# Reading a Helical Binder Against an Alkyl Sulfatase C-Terminal Domain, One Mutation at a Time

The target is an alkyl sulfatase C-terminal domain-containing protein from Pseudomonadota, and the binder is a small helical protein of 64 residues.

Target sequence: MREGVKKLPTPNTASPDTVRAMSLDLFFDYLGVRLNAEKVGDAHIVLNFDFGADGKYLVELENGVLNNTKDKQAYEADATITLTRADLNSIALGETKLDQAVSDGKVKVAGDNAKLGQLVSMLDSFDFWFNIVTP

Starting binder sequence: SEERILKIQKIRLKRFYRLIEKFYKENGPKKPRAFRELIRIYYQFLKEYRELYKKVEEEKRKKQ

Predicted complex (target, then binder):
Amino acid sequence: MREGVKKLPTPNTASPDTVRAMSLDLFFDYLGVRLNAEKVGDAHIVLNFDFGADGKYLVELENGVLNNTKDKQAYEADATITLTRADLNSIALGETKLDQAVSDGKVKVAGDNAKLGQLVSMLDSFDFWFNIVTP
Amino acid sequence: SEERILKIQKIRLKRFYRLIEKFYKENGPKKPRAFRELIRIYYQFLKEYRELYKKVEEEKRKKQ
């Protein structure tokens, strides 16, 4: 009985409608709020995000804080991640698994793929959503 | 340490509040449900911060 019931998201997680309404700036700051401060340690991660027509963002994890800068890319970023806003939404909402999206070509990673994985592993909300949507 | 975690969470709380203000400036009358939900999420994060703050202060007093 109890083991057959999946753990549902708490009220402190964003609903699908809210995630879809966020600007990318707000979405990345929301991810920063959901970082597990115990897991983040001294990690230093620099990622370029390219959403095509929806713009480019530089996302940096340093000193436990996730920063985002619109319209900026770093020459020496750890990786450049190319995806659509729709695919970002699907991944964040657990409708598509990240590794499957990479395999399907929906998410393209140039550079150090392990750094993207490291960032994702430190997101409590992300881990929670992915675990819940498993059938 | 828990004190470092508390400092990080305070920074995140301030930044999230500022971005909710930006969201309202850009979308407020057009997206009232999303705005209300962001406010609710902010208050849940504030509650988590306050609970962590109490925990850290209690641990300091036990060590004194």

Every structure and every binding outcome here was computed by a predictive model, not measured in a lab, so whether any of these designs really binds is unknown.

## 1. Ile8 to Phe

We begin on the binder's first helix, with Ile8 to Phe. The modelled interaction held level, so the starting design stayed the running best. Ile8 had only grazed the target's Gly64, while Phe8 lay against the target's Ala37 and Val40. Binder Glu26 also gained a hydrogen bond to target Ser23. On the other side of the ledger, binder Ile11 lost its packing on Val65, Arg12 its packing on Leu35, and Arg15 its hydrogen bond to Asn67. The larger aromatic ring probably bought new contact at the expense of its neighbours.

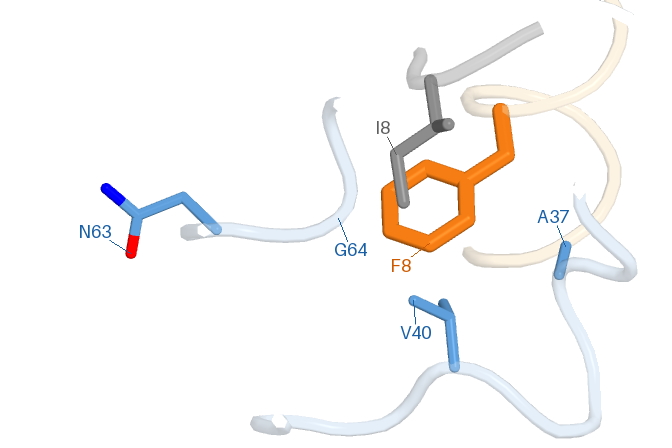
Ile8 to Phe, with the old side chain in gray, the new one in orange, and the target's Ala37, Val40, Asn63 and Gly64 in blue. Only one of the repeated predictions is pictured each time, with dashes for its possible hydrogen bonds; the discussion ignores those that don't recur across predictions.

## 2. Arg12 to Ile

One helical turn further along, the mutation was Arg12 to Ile. This variant was predicted to diminish binding, and it was dropped. In the running best, Arg12 hydrogen-bonded to the backbone of Leu35 and Gly64, both in target loops, and packed on Leu35 as well. The model could not place the variant reliably, so Ile12 has no contacts we can trust. Isoleucine's side chain cannot hydrogen-bond, which may have hurt in this particular background.

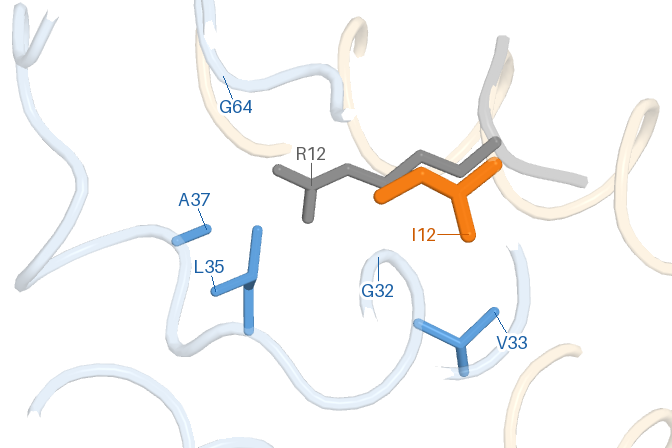
Arg12 to Ile, shown near the target's Gly32, Val33, Leu35, Ala37 and Gly64.

## 3. Ala34 to Leu

Now to the second helix, and Ala34 to Leu. Predicted binding was essentially unchanged, and the running best stayed put. Ala34 packed on Thr18, in a target helix. Leu34 kept that contact and added Asp17. A greasy side chain has little to gain from a charged aspartate, which may be why the extra bulk brought no benefit.

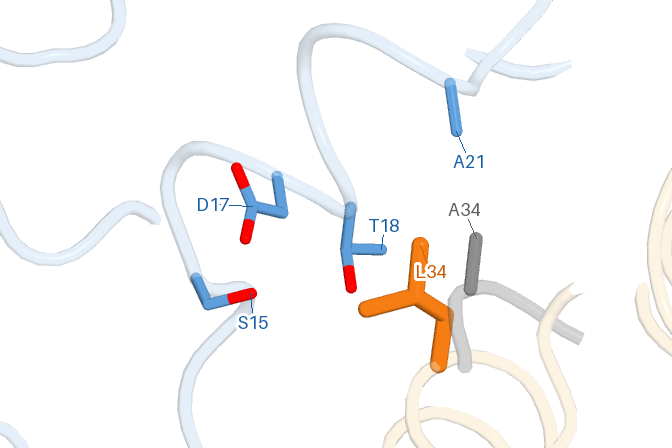
Ala34 to Leu, shown with the target's Ser15, Asp17, Thr18 and Ala21.

## 4. Arg4 to Glu with Phe23 to Tyr

Two mutations came together here, Arg4 to Glu and Phe23 to Tyr, both in the first helix. The modelled interaction became far weaker, and neither was kept. Arg4 had hydrogen-bonded to the backbone of the target's Gly41, and Phe23 had packed on Ala21 and Leu26. With no dependable placement for the variant, we cannot say what replaced those contacts. Glu4 would put a negative charge near the target's acidic Asp42, and Tyr23 would bring a polar hydroxyl to a mostly greasy patch. Either could have contributed; the pair cannot be separated.

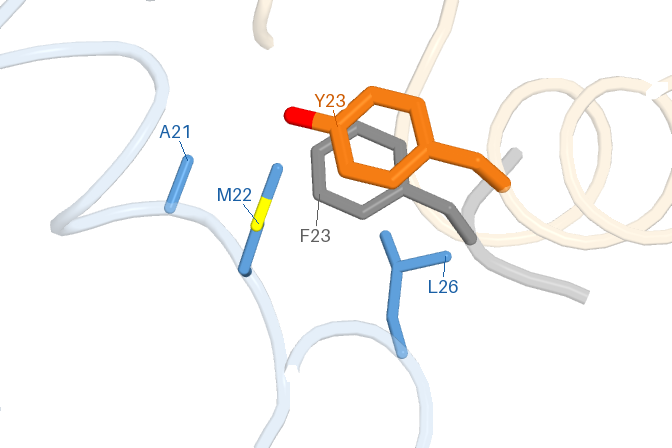
Phe23 to Tyr, shown with the target's Ala21, Met22 and Leu26.

## 5. Arg4 to Gln with Leu38 to Phe

Arg4 changed again, this time to Gln, alongside Leu38 to Phe in the second helix. The pair was predicted to diminish binding, and the running best was unchanged. Before the swap, Arg4 held the Gly41 backbone and Leu38 packed on Thr18. Afterwards the predicted arrangement was too uncertain to read. Glutamine is polar but carries no charge, and phenylalanine is bulkier than leucine. Both are plausible contributors, and nothing here tells us which mattered.

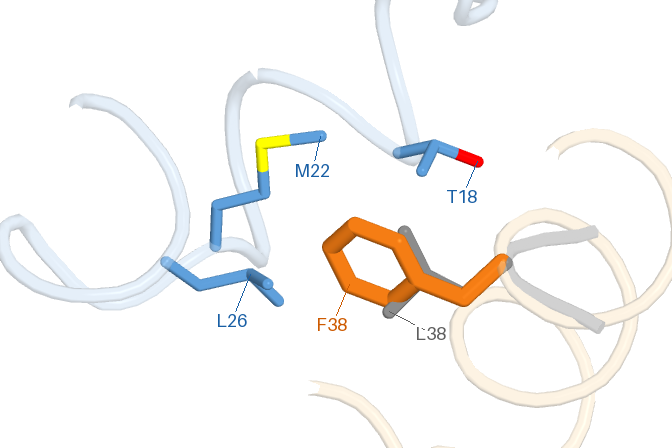
Leu38 to Phe, with the variant laid onto the earlier design's pose, near the target's Thr18, Met22 and Leu26.

## 6. Phe23 to Ile with Ile41 to Trp

The next variant combined Phe23 to Ile with Ile41 to Trp. Its modelled interaction was weaker, and both mutations were set aside. Phe23 started out packed on the target's Ala21 and Leu26. Ile41, in the second helix, made only faint contact with Thr13 and Tyr30. Again the variant's position was not trustworthy. Isoleucine is greasy but lacks the aromatic ring, while tryptophan is much larger than the residue it replaced, so the loss may come from either site or both.

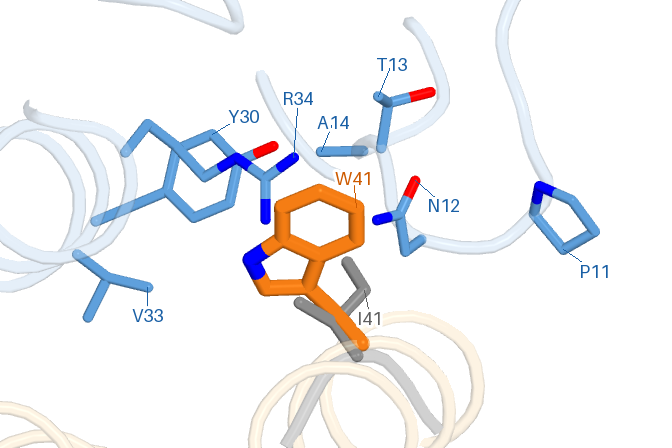
Ile41 to Trp, with the variant laid onto the earlier design's pose, near the target's Pro11, Asn12, Thr13, Ala14, Tyr30, Val33 and Arg34.

## 7. Ile20 to Val with Phe23 to Leu

Phe23 came up once more, now to Leu, together with Ile20 to Val. Predicted binding dropped sharply, and the running best carried on as before. Ile20 had no lasting contact with the target, whereas Phe23 had its packing on Ala21 and Leu26. The model gave no clear view of the variant's interface. Leucine is greasy too, but smaller and not aromatic, so the loss of the ring is a reasonable suspect. Ile20 to Val was there as well, and so the case stays open.

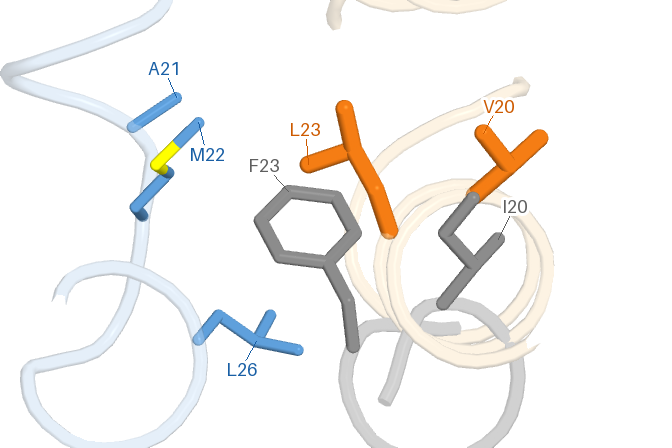
Phe23 to Leu and Ile20 to Val, shown with the target's Ala21, Met22 and Leu26.

## 8. Ile8 to Glu with Arg12 to Lys

Back to two earlier positions: Ile8 to Glu and Arg12 to Lys. The modelled interaction was about as strong as before, so neither was adopted. Glu8 packed on the target's Asn63 and Gly64. Lys12 hydrogen-bonded to the backbone of Gly32 and packed on Gly32, Val33 and Val65, in place of Arg12's contacts with Leu35 and Gly64. The whole binder shifted, and new packing appeared from Gln9 to Trp129, Leu19 to Asp25, and Ile41 to Asn12. Lysine keeps arginine's positive charge and can still hydrogen-bond, which may have helped the interface find another arrangement.

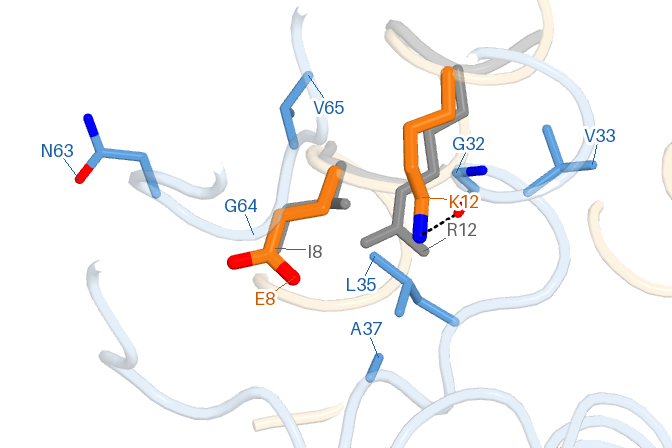
Arg12 to Lys and Ile8 to Glu, shown with the target's Gly32, Val33, Leu35, Ala37, Asn63, Gly64 and Val65.

## 9. Arg40 to Ile

Arg40 to Ile, in the second helix, left predicted binding where it was. The running best did not change. Arg40 had no steady contact with the target, and neither did Ile40. Swapping a charged side chain for a greasy one probably matters little to the interface where the side chain does not engage the target.

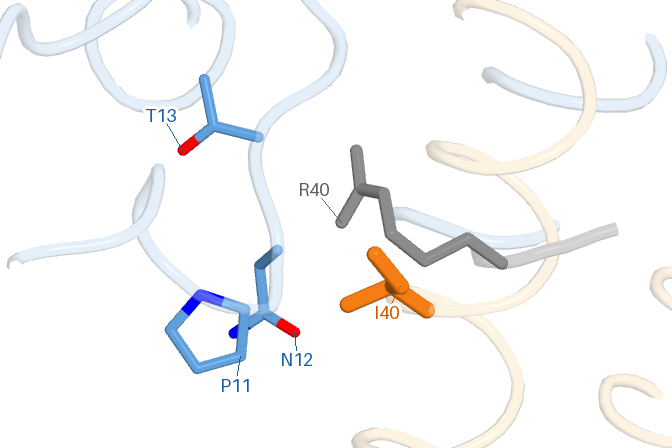
Arg40 to Ile, shown with the target's Pro11, Asn12 and Thr13 nearby.

## 10. Arg15 to Tyr

Arg15 to Tyr, in the middle of the first helix, was predicted to diminish binding, and it was not kept. Arg15 had been busy: it packed on Val65, hydrogen-bonded to the backbone of Leu66, and hydrogen-bonded to Asn67, all on a target strand. The variant had no reliable placement to compare. Tyrosine has one hydroxyl and no positive charge, so it probably could not replace everything the arginine offered.

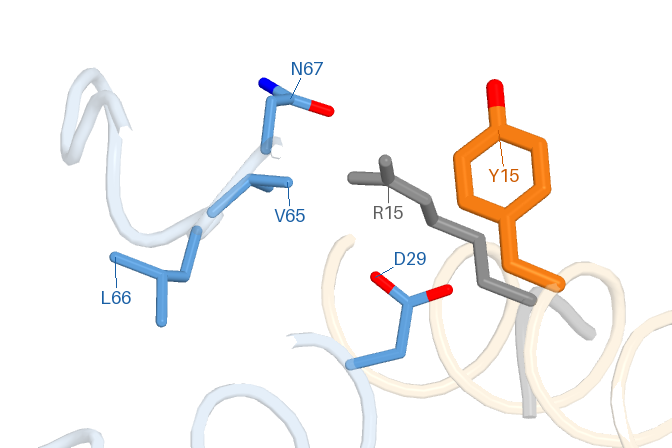
Arg15 to Tyr, shown with the target's Asp29, Val65, Leu66 and Asn67.

## 11. Arg4 to Lys

Here Arg4 changed alone, to Lys, and the modelled interaction neither strengthened nor weakened appreciably. The running best stayed with arginine. The hydrogen bond to the Gly41 backbone disappeared, and Lys4 made only slight contact with Asp42. Lysine does preserve the positive charge, which plausibly suits a spot beside an acidic residue and may have made up for the lost bond.

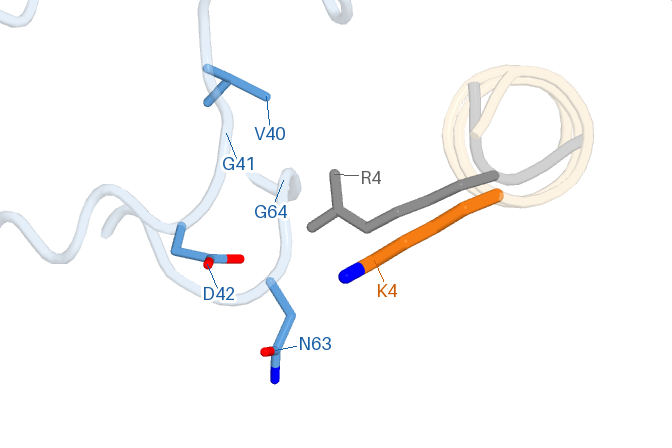
Arg4 to Lys, shown with the target's Val40, Gly41, Asp42, Asn63 and Gly64.

## 12. Ala34 to Gln

Ala34 to Gln was also predicted to be neutral, and alanine remained. Gln34 kept the packing on Thr18 and added both packing and a hydrogen bond to Asp17. Nearby, binder Arg33 formed a salt bridge with Asp17, and Ile41 packed on Asn12. Against that, Glu37 now sat close to Asp17, two negative charges together, and Phe16 lost its packing on Tyr30. The gains and losses may simply have cancelled.

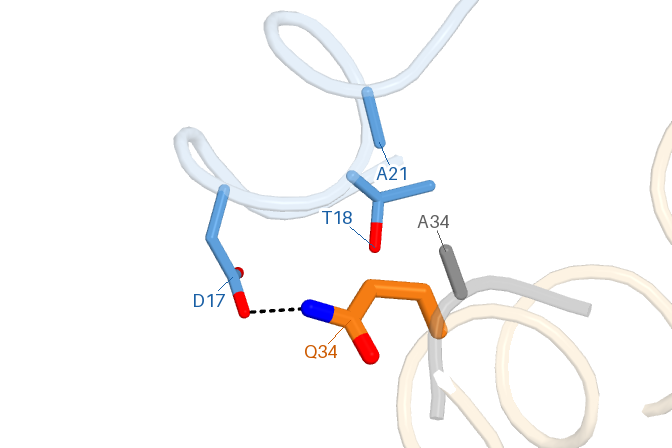
Ala34 to Gln, shown with the target's Asp17, Thr18 and Ala21.

## 13. Ile41 to Asn

Ile41 to Asn was predicted to boost binding strongly. It was carried forward, and this variant became the new running best. Ile41 had only brushed against the target's Thr13 and Tyr30. Asn41 hydrogen-bonded to the backbone of Thr13, and elsewhere Glu26 picked up a hydrogen bond to Ser23. A small polar side chain seems to suit this spot better than a greasy one that was finding little to pack against.

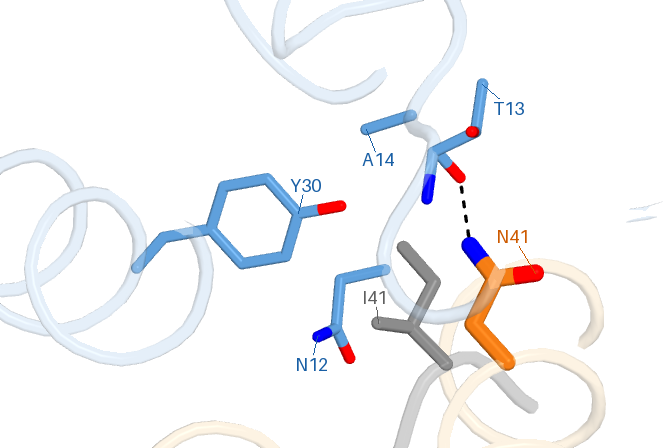
Ile41 to Asn, shown with the target's Asn12, Thr13, Ala14 and Tyr30.

## 14. Arg12 to Ile, with Asn41 in place

The mutation from the second trial, Arg12 to Ile, was repeated in the new background. This time predicted binding was roughly unchanged, and Arg12 was retained. Arg12 now hydrogen-bonded to the backbone of Gly32, Leu35 and Gly64 and packed on Val33, Leu35 and Ala37; Ile12 kept only the Val33 packing. Ile8 gained contact with Ala37, and Glu26 with Leu26. Phe16 lost Tyr30, Leu19 lost Asp29, and Lys22 lost its salt bridge with Asp25. With so much given up, the contacts do not explain why the prediction held steady.

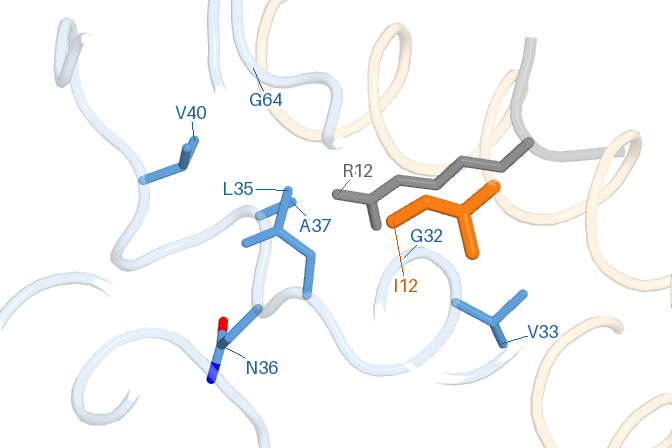
Arg12 to Ile in the Asn41 background, shown with the target's Gly32, Val33, Leu35, Asn36, Ala37, Val40 and Gly64.

## 15. Arg15 to Gly with Glu37 to Asp

Arg15 to Gly and Glu37 to Asp arrived as a pair, and the modelled interaction weakened severely. Neither went forward. Arg15's hydrogen bonds to Leu66's backbone and to Asn67 vanished, leaving Gly15 with a slight touch on Val33. Glu37 had packed on Ala14 and Ser15 and hydrogen-bonded to Ser15, its backbone and Thr18; Asp37 kept just one hydrogen bond, to Ser15. Arg12 also rearranged, trading several contacts for the Val33 backbone and a salt bridge with Asp124. Both new side chains are shorter, so lost reach is a likely factor, though its share at each site is unknown.

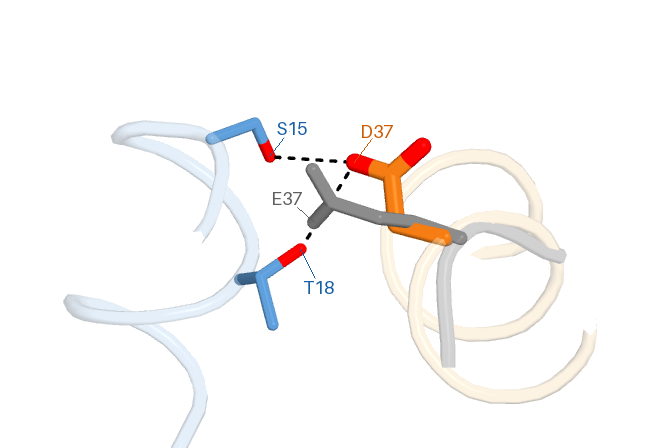
Glu37 to Asp, with the old binder laid onto the new pose, near the target's Ser15 and Thr18.

## 16. Arg4 to Tyr with Glu37 to Asp

Glu37 to Asp returned, now with Arg4 to Tyr. The pair was predicted to diminish binding, and the running best was untouched. Tyr4 kept the hydrogen bond to the Gly41 backbone but lost arginine's salt bridge with Asp42. Asp37 hardly met Ser15 at all. Aspartate has the same charge as glutamate but is shorter, and tyrosine has no charge to offer Asp42. Both changes fit a weaker prediction, without showing which weighed more.

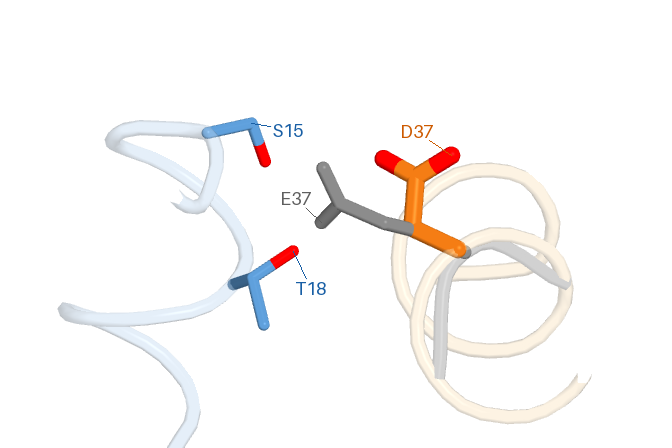
Glu37 to Asp in the second pairing, with the old binder laid onto the new pose, near the target's Ser15 and Thr18.

## 17. Ile5 to Arg

Ile5 to Arg, near the start of the first helix, was predicted to diminish binding by a wide margin, and isoleucine stayed. Yet Ile5 had packed on the target's Glu38, and Arg5 kept that packing and added a salt bridge with the same residue. On paper that looks like a gain. The contacts do not account for the drop, and the case is a useful warning against judging a mutation by one attractive charge pair.

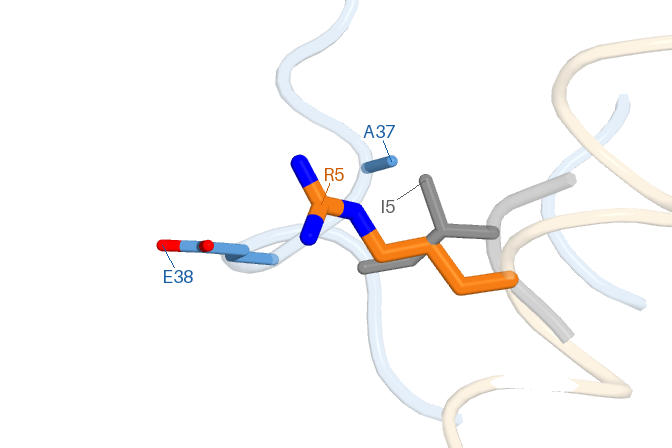
Ile5 to Arg, shown with the target's Ala37 and Glu38.

## 18. Phe16 to Asp with Glu48 to Lys

This variant paired Phe16 to Asp in the first helix with Glu48 to Lys in the second. Its modelled interaction was much weaker, and both were rejected. Phe16 had packed on Tyr30 and Val33, and Glu48 on Pro11. The new interface could not be resolved with any confidence. A small, charged aspartate is a poor substitute for an aromatic ring beside greasy neighbours, so Phe16 to Asp is a natural suspect, but Glu48 to Lys cannot be cleared.

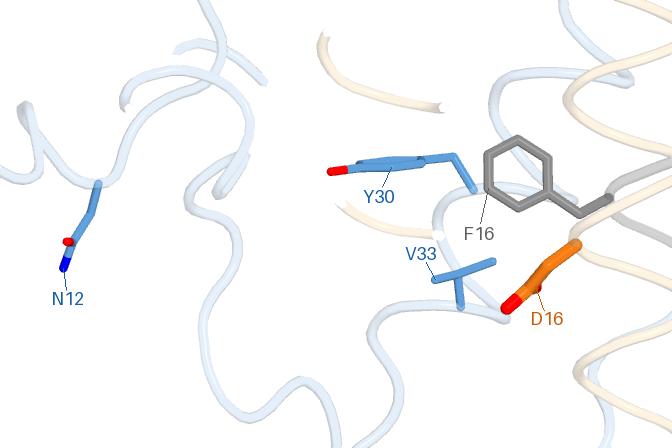
Phe16 to Asp, shown with the target's Asn12, Tyr30 and Val33.

## 19. Glu48 to Gly with Lys55 to Glu

Glu48 to Gly came with Lys55 to Glu, both in the second helix, and the pair was predicted to boost binding strongly. Both were carried forward into a new running best. Glu48 gave up its packing on Pro11, and Gly48 merely skimmed Pro9. Residue 55 had no steady target contact before or after. Meanwhile Phe16 gained packing on Pro11, and Asn41 a hydrogen bond to Tyr30. Removing the Glu48 side chain may have made room near Pro11, but the two mutations were never tested apart.

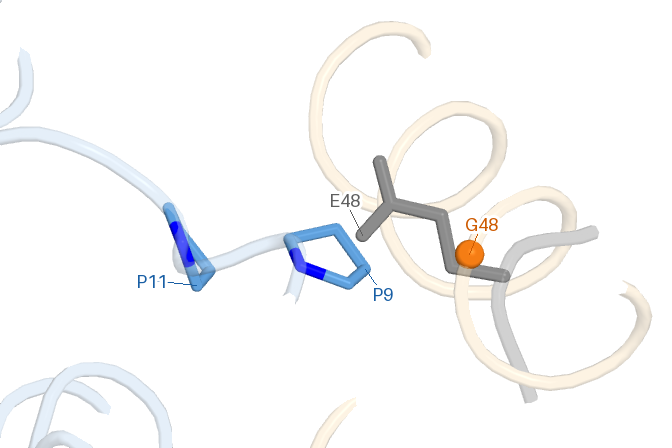
Glu48 to Gly, shown with the target's Pro9 and Pro11.

## The design we ended with

That last variant is the overall best, predicted to bind far more strongly than the starting design. It carries three mutations: Ile41 to Asn, Glu48 to Gly and Lys55 to Glu.

Final binder sequence: SEERILKIQKIRLKRFYRLIEKFYKENGPKKPRAFRELIRNYYQFLKGYRELYKEVEEEKRKKQ

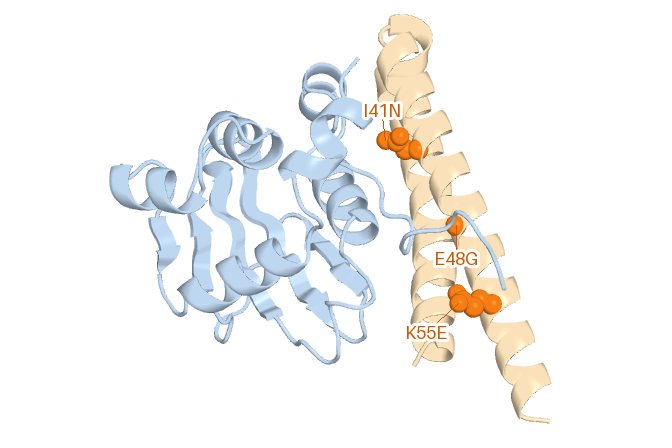
The whole final complex, with the target in pale blue, the binder in pale orange, and the side chains that differ from the start as orange spheres.

## What this target wants from a binder

The predictions favor a first helix with a greasy face and well-placed positive charges. Phe16 and Phe23 sit on the target's Tyr30, Val33, Ala21 and Leu26. Every variant that altered either one was predicted to be weaker, though always with a second mutation present, so keeping large aromatics there is sensible rather than proven. Ile5 is better supported: arginine failed there on its own, despite its salt bridge.

At position 4, a positive charge near Asp42 looks worthwhile. Lysine matched arginine, while Glu, Gln and Tyr appeared only in weaker pairs. Arg15 should stay, since Tyr alone was predicted to hurt. Arg12 is more forgiving than its many contacts suggest: isoleucine cost binding in the first background but not in the second.

On the second helix, the clearest lesson is a small polar residue at position 41, near Thr13 and Tyr30. Glu37 seems to need its full length by Ser15 and Thr18, as both pairs with Asp were predicted to be weaker. Near Pro11, glycine at position 48 is favored, with its credit shared with Glu55. Positions 8, 34 and 40 tolerated what was tried, so they are places to adjust other properties.

What to avoid, then, is acidic charge near Asp42 or among the greasy contacts, shortened side chains where reach matters, and trust in any single new contact as a guide to binding.